# Side-chain choices for a minibinder against gamma-glutamylcyclotransferase a

A tryptophan on a β-strand marked this site on gamma-glutamylcyclotransferase a from Percomorphaceae, with hydrophobic neighbours and charged residues around it. The structures and binding outcomes described here were all computed, and none was measured.

Target sequence: MSDSSSGQFMYFAFGSNLLKERLHLANPSATFFSIGRLKDYRLNFGLSEKHTGSEWHGGAATIEESPGAEVWGVIWTLSNEHLSSLDNQEGVNVGIYSPQEVSVETDEGVILCRTYQMNHFHPCPPSPQYKQSLRSSLQRRSVAVGSNASLMDGSLGISTSGGGGSIS

Starting binder, 78 residues: GLTPEQKREIARMIRLLKRHNPKAAEFIKKLGKIFDEADPGDGEELLRKTDELYEEYEKKGVSFDFMNVMLAAIIDFQ

A model of the two together, with the target as the first chain:
Amino acid sequence: MSDSSSGQFMYFAFGSNLLKERLHLANPSATFFSIGRLKDYRLNFGLSEKHTGSEWHGGAATIEESPGAEVWGVIWTLSNEHLSSLDNQEGVNVGIYSPQEVSVETDEGVILCRTYQMNHFHPCPPSPQYKQSLRSSLQRRSVAVGSNASLMDGSLGISTSGGGGSIS
Amino acid sequence: GLTPEQKREIARMIRLLKRHNPKAAEFIKKLGKIFDEADPGDGEELLRKTDELYEEYEKKGVSFDFMNVMLAAIIDFQ
Repeated sequence: MSDSSSGQFMYFAFGSNLLKERLHLANPSATFFSIGRLKDYRLNFGLSEKHTGSEWHGGAATIEESPGAEVWGVIWTLSNEHLSSLDNQEGVNVGIYSPQEVSVETDEGVILCRTYQMNHFHPCPPSPQYKQSLRSSLQRRSVAVGSNASLMDGSLGISTSGGGGSIS
Repeated sequence: GLTPEQKREIARMIRLLKRHNPKAAEFIKKLGKIFDEADPGDGEELLRKTDELYEEYEKKGVSFDFMNVMLAAIIDFQ
């Protein structure tokens, strides 16, 4: 009785899933592969018309086809077992993002990656919590010894009001 | 300090960037140096140096979003 035929897929992230600690909350198999360059797309921010019932204070990241432009992001390797978990995180079943495959340039060649594009979005500026998430991660990684109390800083890790949604 | 593996990954990032955006490659090299020289447990100094680097390279035309991708990549190299 064999069920070990699962493989891996490559995922290109350009938003909140740039950070391993964010991605690992729902996708613990994710391993960093490389940075990547997606040609003929541009980065933008907005709110999805299909799932905007709650008030957001800023846009989530998306990509749009844009000849001559480019998007930089991170390529992750994930177990195929976590494909549905990633789709759920991206709100695919409620129509917030749609999956697609894109060719991403790396130092060692072009990698075919799954990525996510927001459906029918209304452009708006990025959320203030986006920068806070990076600062919080930076502080935790640099504090290797004995400084757990620093997590009590109200200006950093308290962006729980904006941390509910999954954003690519 | 950065591990040898982390230094290798930063070098790969620099190679990819040099032809497309040499100012961005400079940013990554300096960002890697900040992490390599950082003392464990001195998170405020790390944040301060990183913020100063962001300001410098925004003035040189490196986008905020690109710098965020690079910072995330360095944070994730473990």

The binder's first and fourth helices met at that tryptophan, target Trp72, while its third helix reached target Arg135 and Gln139. Each candidate was built from and compared with the reference, meaning the best design so far.

## p.Ala24Leu + p.Gly41Asp

A look at p.Ala24Leu + p.Gly41Asp showed severely impaired predicted binding. Neither binder Ala24 in helix 2 nor Gly41 in a loop had held a steady target contact, and the candidate could not be placed reliably. Crowding by leucine or loss of glycine's flexibility may have disturbed the fold.

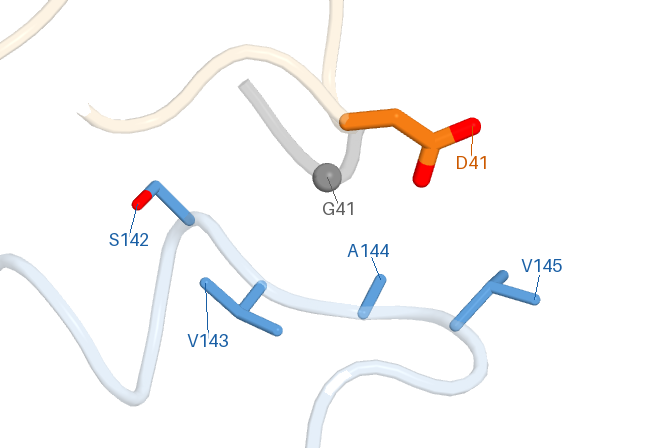
Binder p.Gly41Asp, laid onto the earlier pose near target Ser142 to Val145, with the old side chain gray, the new one orange and target residues blue. Only one of the repeated predictions is pictured each time, with dashes for its possible hydrogen bonds; a bond that most other predictions lack is treated as absent in the text.

## p.Leu47Glu + p.Phe77Leu

Against the target, p.Leu47Glu + p.Phe77Leu was predicted to perform on par with the reference and was not kept. Binder position 47 in helix 3 moved from target Gln139 to Arg135, while position 77 in helix 4 stayed against target Phe32. The pose shifted, adding contacts with target Met152 without net benefit.

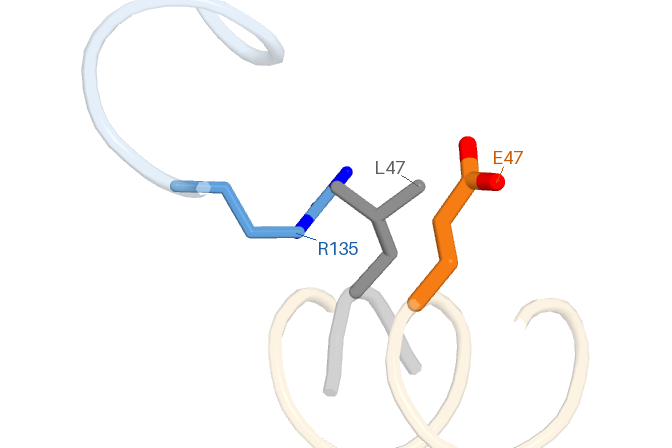
Binder p.Leu47Glu beside target Arg135, with the old binder laid onto the new pose.

## p.Met13Leu + p.Met70Arg

Introduced into the binder, p.Met13Leu + p.Met70Arg gave a badly compromised predicted affinity. Both methionines, from helices 1 and 4, had rested on target Ile35, and no dependable pose remained. A charge against that hydrophobic residue was a plausible cause, though neither mutation was tested alone.

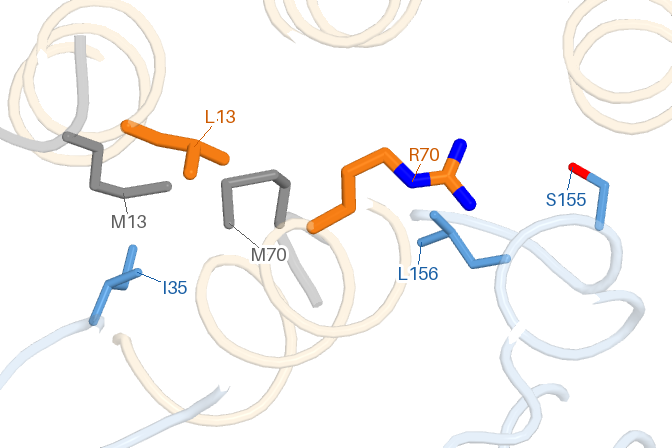
Binder p.Met13Leu + p.Met70Arg with target Ile35, Ser155 and Leu156.

## p.Asn68Trp + p.Asp76Ile

When the binder carried p.Asn68Trp + p.Asp76Ile, its modelled affinity fell. In helix 4, Trp68 kept target Leu134 and added Arg135. Ile76, however, lost aspartate's contacts with target Leu19, Lys20, Phe32 and Trp76, including a hydrogen bond to the Lys20 backbone that a hydrocarbon side chain cannot make. The pose also shifted.

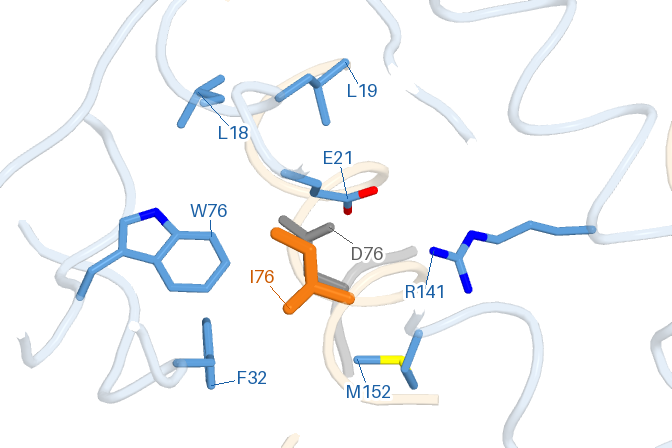
Binder p.Asp76Ile among target residues including Leu19, Phe32 and Trp76.

## p.Phe77Leu

The takeaway for p.Phe77Leu was that predicted binding improved greatly, making this the reference. Leucine still met target Phe32, but the pose shifted and binder His20 gained a hydrogen bond to target Glu105. The smaller side chain perhaps let the helices settle better. By inference, p.Leu47Glu had cancelled this benefit in the earlier pair.

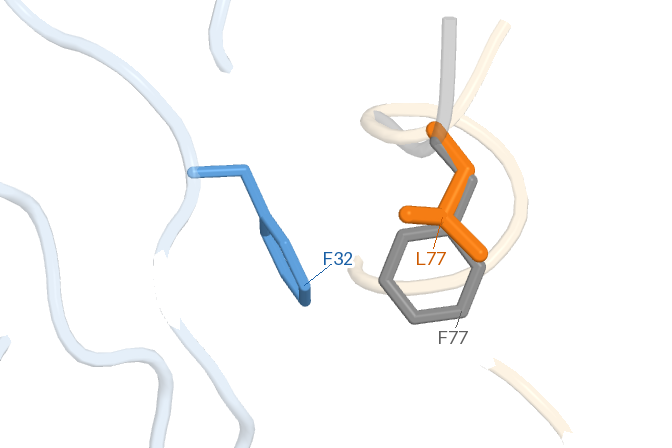
Binder p.Phe77Leu beside target Phe32.

## p.Asp76Asn

For p.Asp76Asn, the model returned essentially unaltered binding, so the reference stood. Asparagine preserved hydrogen bonding to the target's Lys20 backbone and also reached that of Leu18. Polar geometry seemed to matter more here than negative charge.

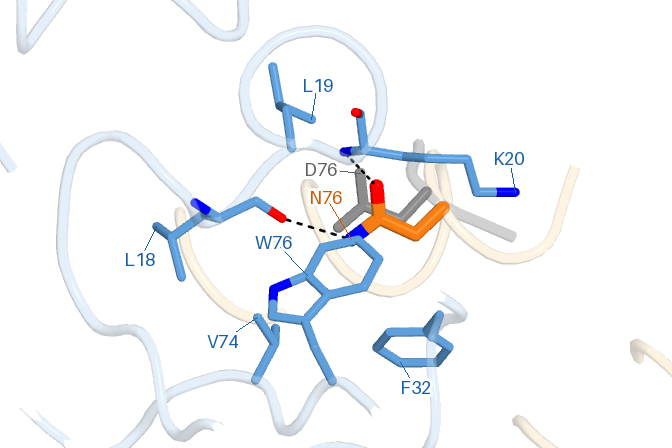
Binder p.Asp76Asn with target Leu18, Leu19, Lys20, Phe32, Val74 and Trp76.

## p.Phe64Tyr + p.Ala72Leu

On inspection, p.Phe64Tyr + p.Ala72Leu sharply impaired predicted binding. In helix 4, Tyr64 only grazed target Arg135, where the reference's Phe64 had no steady partner. Binder Leu72 extended beyond target Leu18 and Leu19 to Val74 and Leu138. Binder Asp76 gained a salt bridge to target Arg141 but lost its side-chain bond to the Lys20 backbone, and both it and binder Ile75 left target Leu19. The added bulk may have levered the helix away.

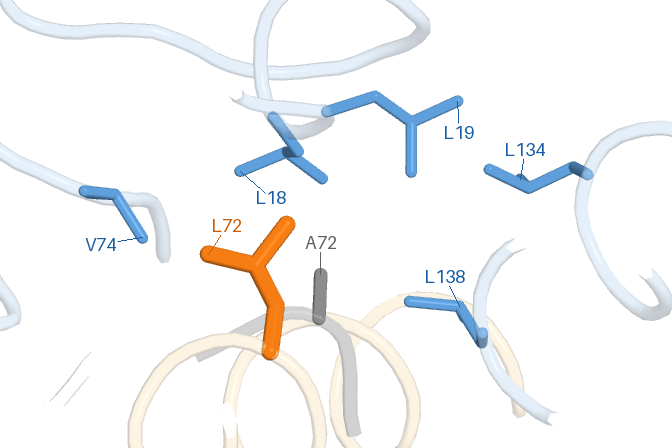
Binder p.Ala72Leu with target Leu18, Leu19, Val74, Leu134 and Leu138.

## p.Phe35Val + p.Asp51Pro

The p.Phe35Val + p.Asp51Pro candidate performed worse than the reference in the prediction. Shortening binder Phe35 in helix 2 removed its contact with target Leu138, and replacing Asp51 removed the salt bridge to target Arg135. Proline may also have strained helix 3.

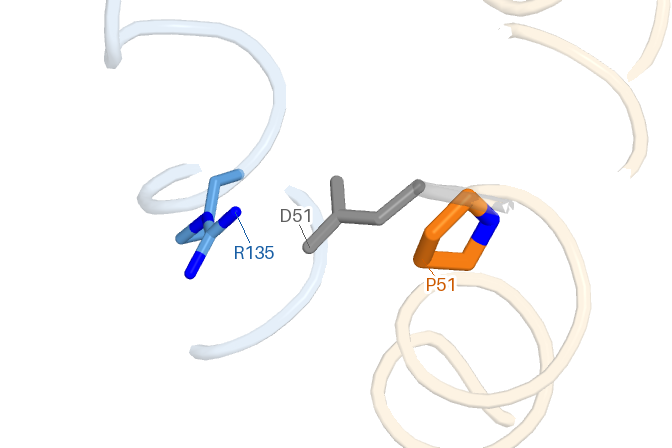
Binder p.Asp51Pro beside target Arg135.

## p.Leu16Tyr + p.Leu17Tyr

Placed in helix 1, p.Leu16Tyr + p.Leu17Tyr left computed affinity heavily compromised. Binder Tyr17 kept target Ile35 and Trp72, but Tyr16 lost both, along with Glu105. The salt bridge to target Asp107 from binder Arg15 disappeared, while one from Arg12 formed. Adjacent bulky, polar rings probably fitted this patch poorly.

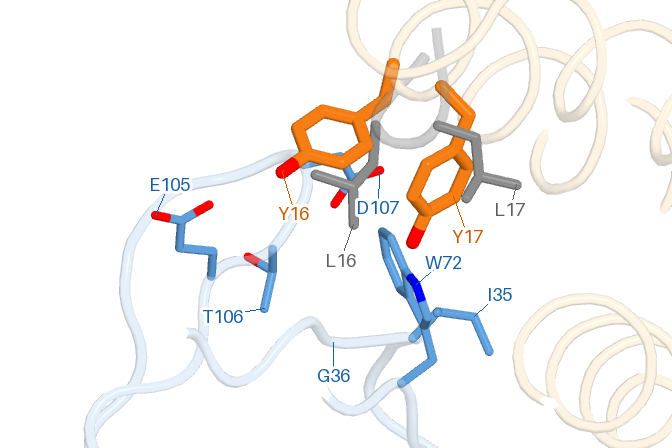
Binder p.Leu16Tyr + p.Leu17Tyr with target Ile35, Gly36, Trp72 and Glu105 to Asp107.

## p.Pro40Glu + p.Asn68Tyr

With p.Pro40Glu + p.Asn68Tyr in the binder, expected affinity held steady, and neither was retained. Loop position 40 lost a faint touch on target Gly146. Binder Tyr68 kept target Leu134, reached Leu18 and hydrogen-bonded to Ser133 and the Tyr130 backbone. The contacts did not explain why this richer interface brought no gain.

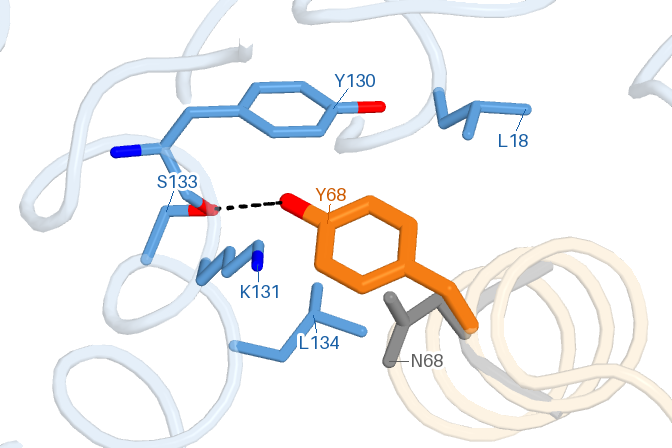
Binder p.Asn68Tyr with target Leu18, Tyr130, Lys131, Ser133 and Leu134.

## p.Asn21Asp + p.Pro40Glu

The upshot of p.Asn21Asp + p.Pro40Glu was steady predicted binding and an unchanged reference. Neither new loop acid engaged the target, consistent with peripheral positions, although binder Gln78 picked up target Arg141.

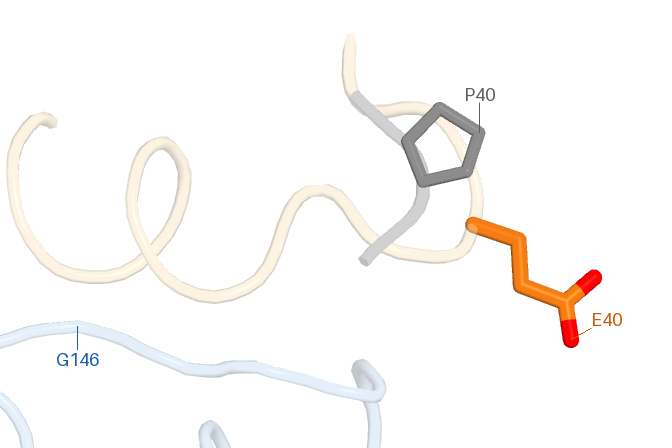
Binder p.Pro40Glu near target Gly146.

## p.Arg15Gln + p.Leu47Glu

Modelling p.Arg15Gln + p.Leu47Glu yielded impaired binding. In helix 1, Gln15 gave up arginine's salt bridge to target Asp107, while binder Glu47 lost leucine's contacts with target Arg135, Leu138 and Gln139. The pose shifted, bringing in target Leu151 and Met152 but separating binder Leu16 from target Trp72. Either mutation could have contributed.

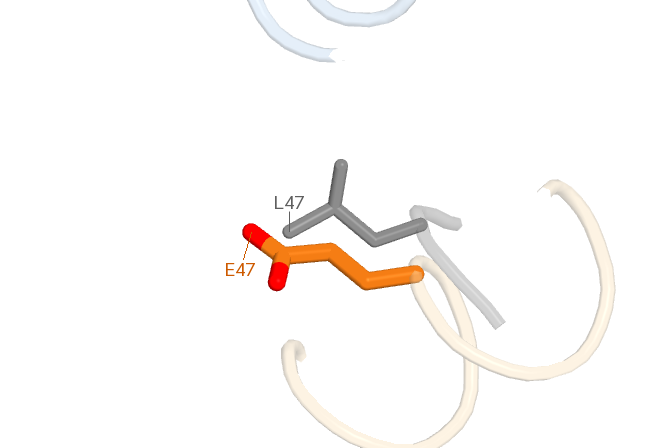
Binder p.Leu47Glu, with the old binder laid onto the new pose and no target residue near enough to draw.

## p.Glu9Lys

A look at p.Glu9Lys showed no real movement in predicted binding, so it was left behind. Binder Glu9 in helix 1 had merely brushed target Phe33, and lysine found no lasting partner. Binder Met13 lost target Phe32 at no evident cost.

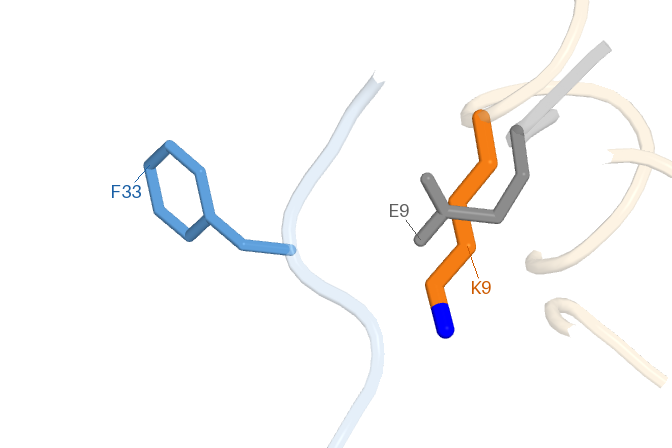
Binder p.Glu9Lys near target Phe33.

## p.Arg15His + p.Ile75Leu

Against the target, p.Arg15His + p.Ile75Leu was predicted to fare worse than the reference. Binder His15 stayed beside target Asp107, but the salt bridges to it from binder positions 15 and 19 vanished. In helix 4, Leu75 kept target Leu19 while losing Leu138 and Arg141, suggesting that side-chain branching mattered.

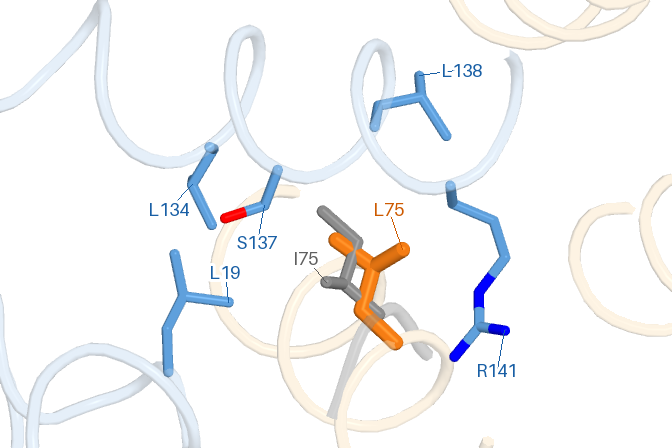
Binder p.Ile75Leu with target Leu19, Leu134, Ser137, Leu138 and Arg141.

## p.Leu17Ala + p.Phe64Glu

Introduced together, p.Leu17Ala + p.Phe64Glu gave improved predicted affinity and became the reference. Binder Glu64 formed a salt bridge with target Lys131, where phenylalanine had lacked a steady contact. Binder Ala17 left target Ile35 and only skimmed Trp72, while binder Arg19 gained a hydrogen bond to the target's Asp107 backbone. Charge pairing, extra room for helix 1, or both could have helped.

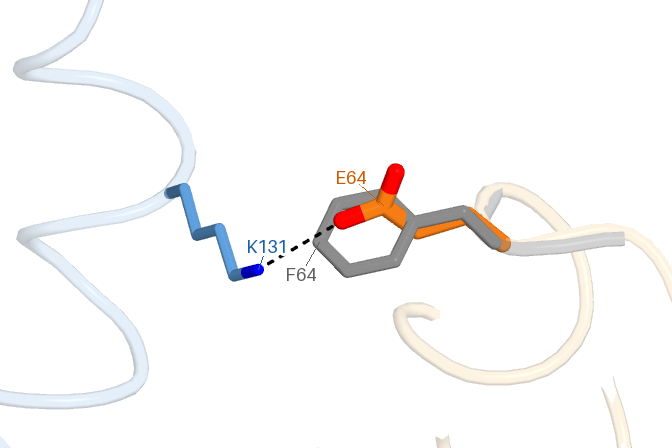
Binder p.Phe64Glu beside target Lys131.

## p.Leu16Phe

When the binder carried p.Leu16Phe, modelled affinity stayed level, and leucine remained in the reference. The ring kept leucine's partners and added target Gly36 and Arg37. Lost salt bridges, from binder Arg12 to target Glu108 and binder Arg19 to target Glu105, may have offset this.

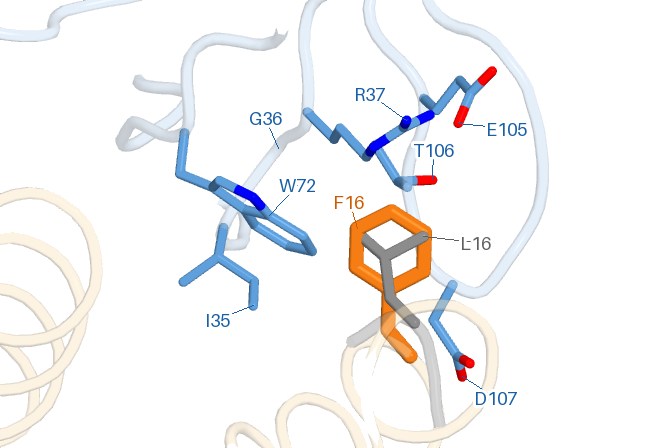
Binder p.Leu16Phe with target Ile35 to Arg37, Trp72 and Glu105 to Asp107.

## p.Phe66Asn

The takeaway for p.Phe66Asn was that predicted binding held steady, leaving the reference in place. This helix 4 position still touched target Trp72, and binder Leu16 added target Gly36. An aromatic ring appeared dispensable here.

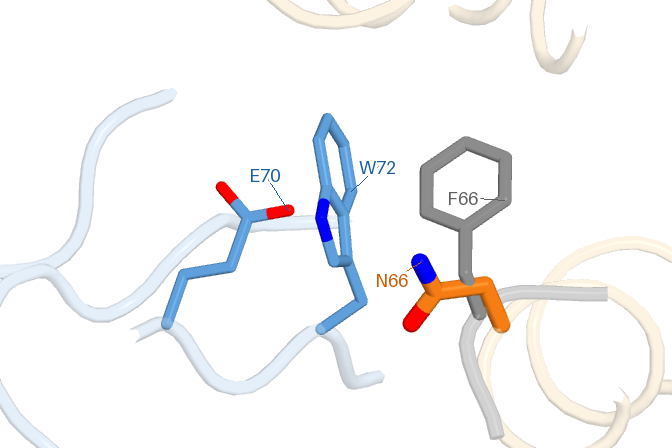
Binder p.Phe66Asn with target Glu70 and Trp72.

## p.Glu9Arg + p.Arg15His

Model output for p.Glu9Arg + p.Arg15His showed about the same binding, and the pair was not adopted. Binder Arg9 turned glancing contacts into packing against target Phe32 and a hydrogen bond to the Phe33 backbone. Binder His15 replaced the salt bridge to target Asp107 with a hydrogen bond. Gain and loss may have balanced.

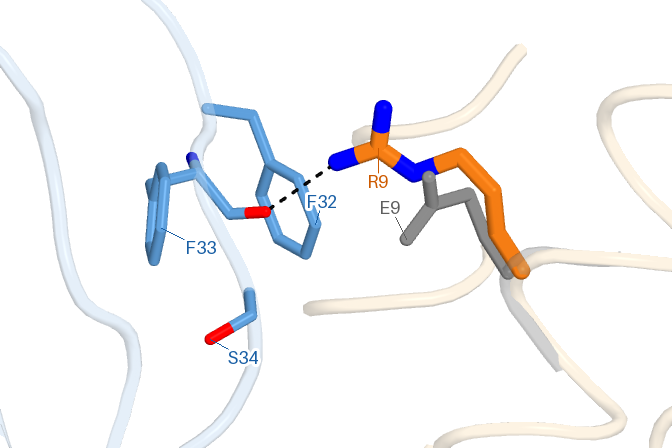
Binder p.Glu9Arg with target Phe32, Phe33 and Ser34.

## p.Leu17Ala + p.Phe64Glu + p.Phe77Leu

The best design overall carried p.Leu17Ala + p.Phe64Glu + p.Phe77Leu. It was predicted to bind far better than the start, with a confidently modelled interface.

Final sequence: GLTPEQKREIARMIRLAKRHNPKAAEFIKKLGKIFDEADPGDGEELLRKTDELYEEYEKKGVSEDFMNVMLAAIIDLQ

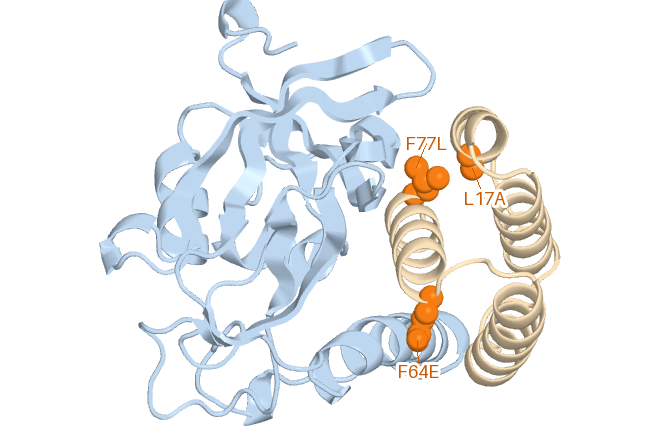
The whole final complex, target pale blue and binder pale orange, with the side chains from p.Leu17Ala + p.Phe64Glu + p.Phe77Leu as orange spheres.

## What the predictions favored

The predictions favored a hydrophobic centre with closely fitted side chains. Binder Met13, Leu16 and Met70 covered target Ile35, the latter two also meeting Trp72, while binder Phe35, Leu47 and Ile75 gathered around target Leu138. The clearest single preference was leucine over phenylalanine at binder position 77, facing target Phe32. Nearby, the better designs kept a small alanine at binder position 72 and a hydrogen-bonding aspartate or asparagine at 76.

Around that centre, the favored design matched charges: binder Arg12, Arg15 and Arg19 faced target Glu105, Asp107 and Glu108 as a group, and binder Asp51 and Glu64 paired with target Arg135 and Lys131, respectively. Binder positions 9, 21, 40 and 66 tolerated the changes tried, as did 16 with phenylalanine, 17 with alanine and 68 with tyrosine.

The binder changes to avoid were inferred from paired mutations, so individual blame remained uncertain. They included charge at 47 or 70, bulk at 72, tyrosines at both 16 and 17, isoleucine at 76, proline at 51, and leucine at 24 combined with aspartate at 41. Extra contacts alone did not reliably improve predicted binding.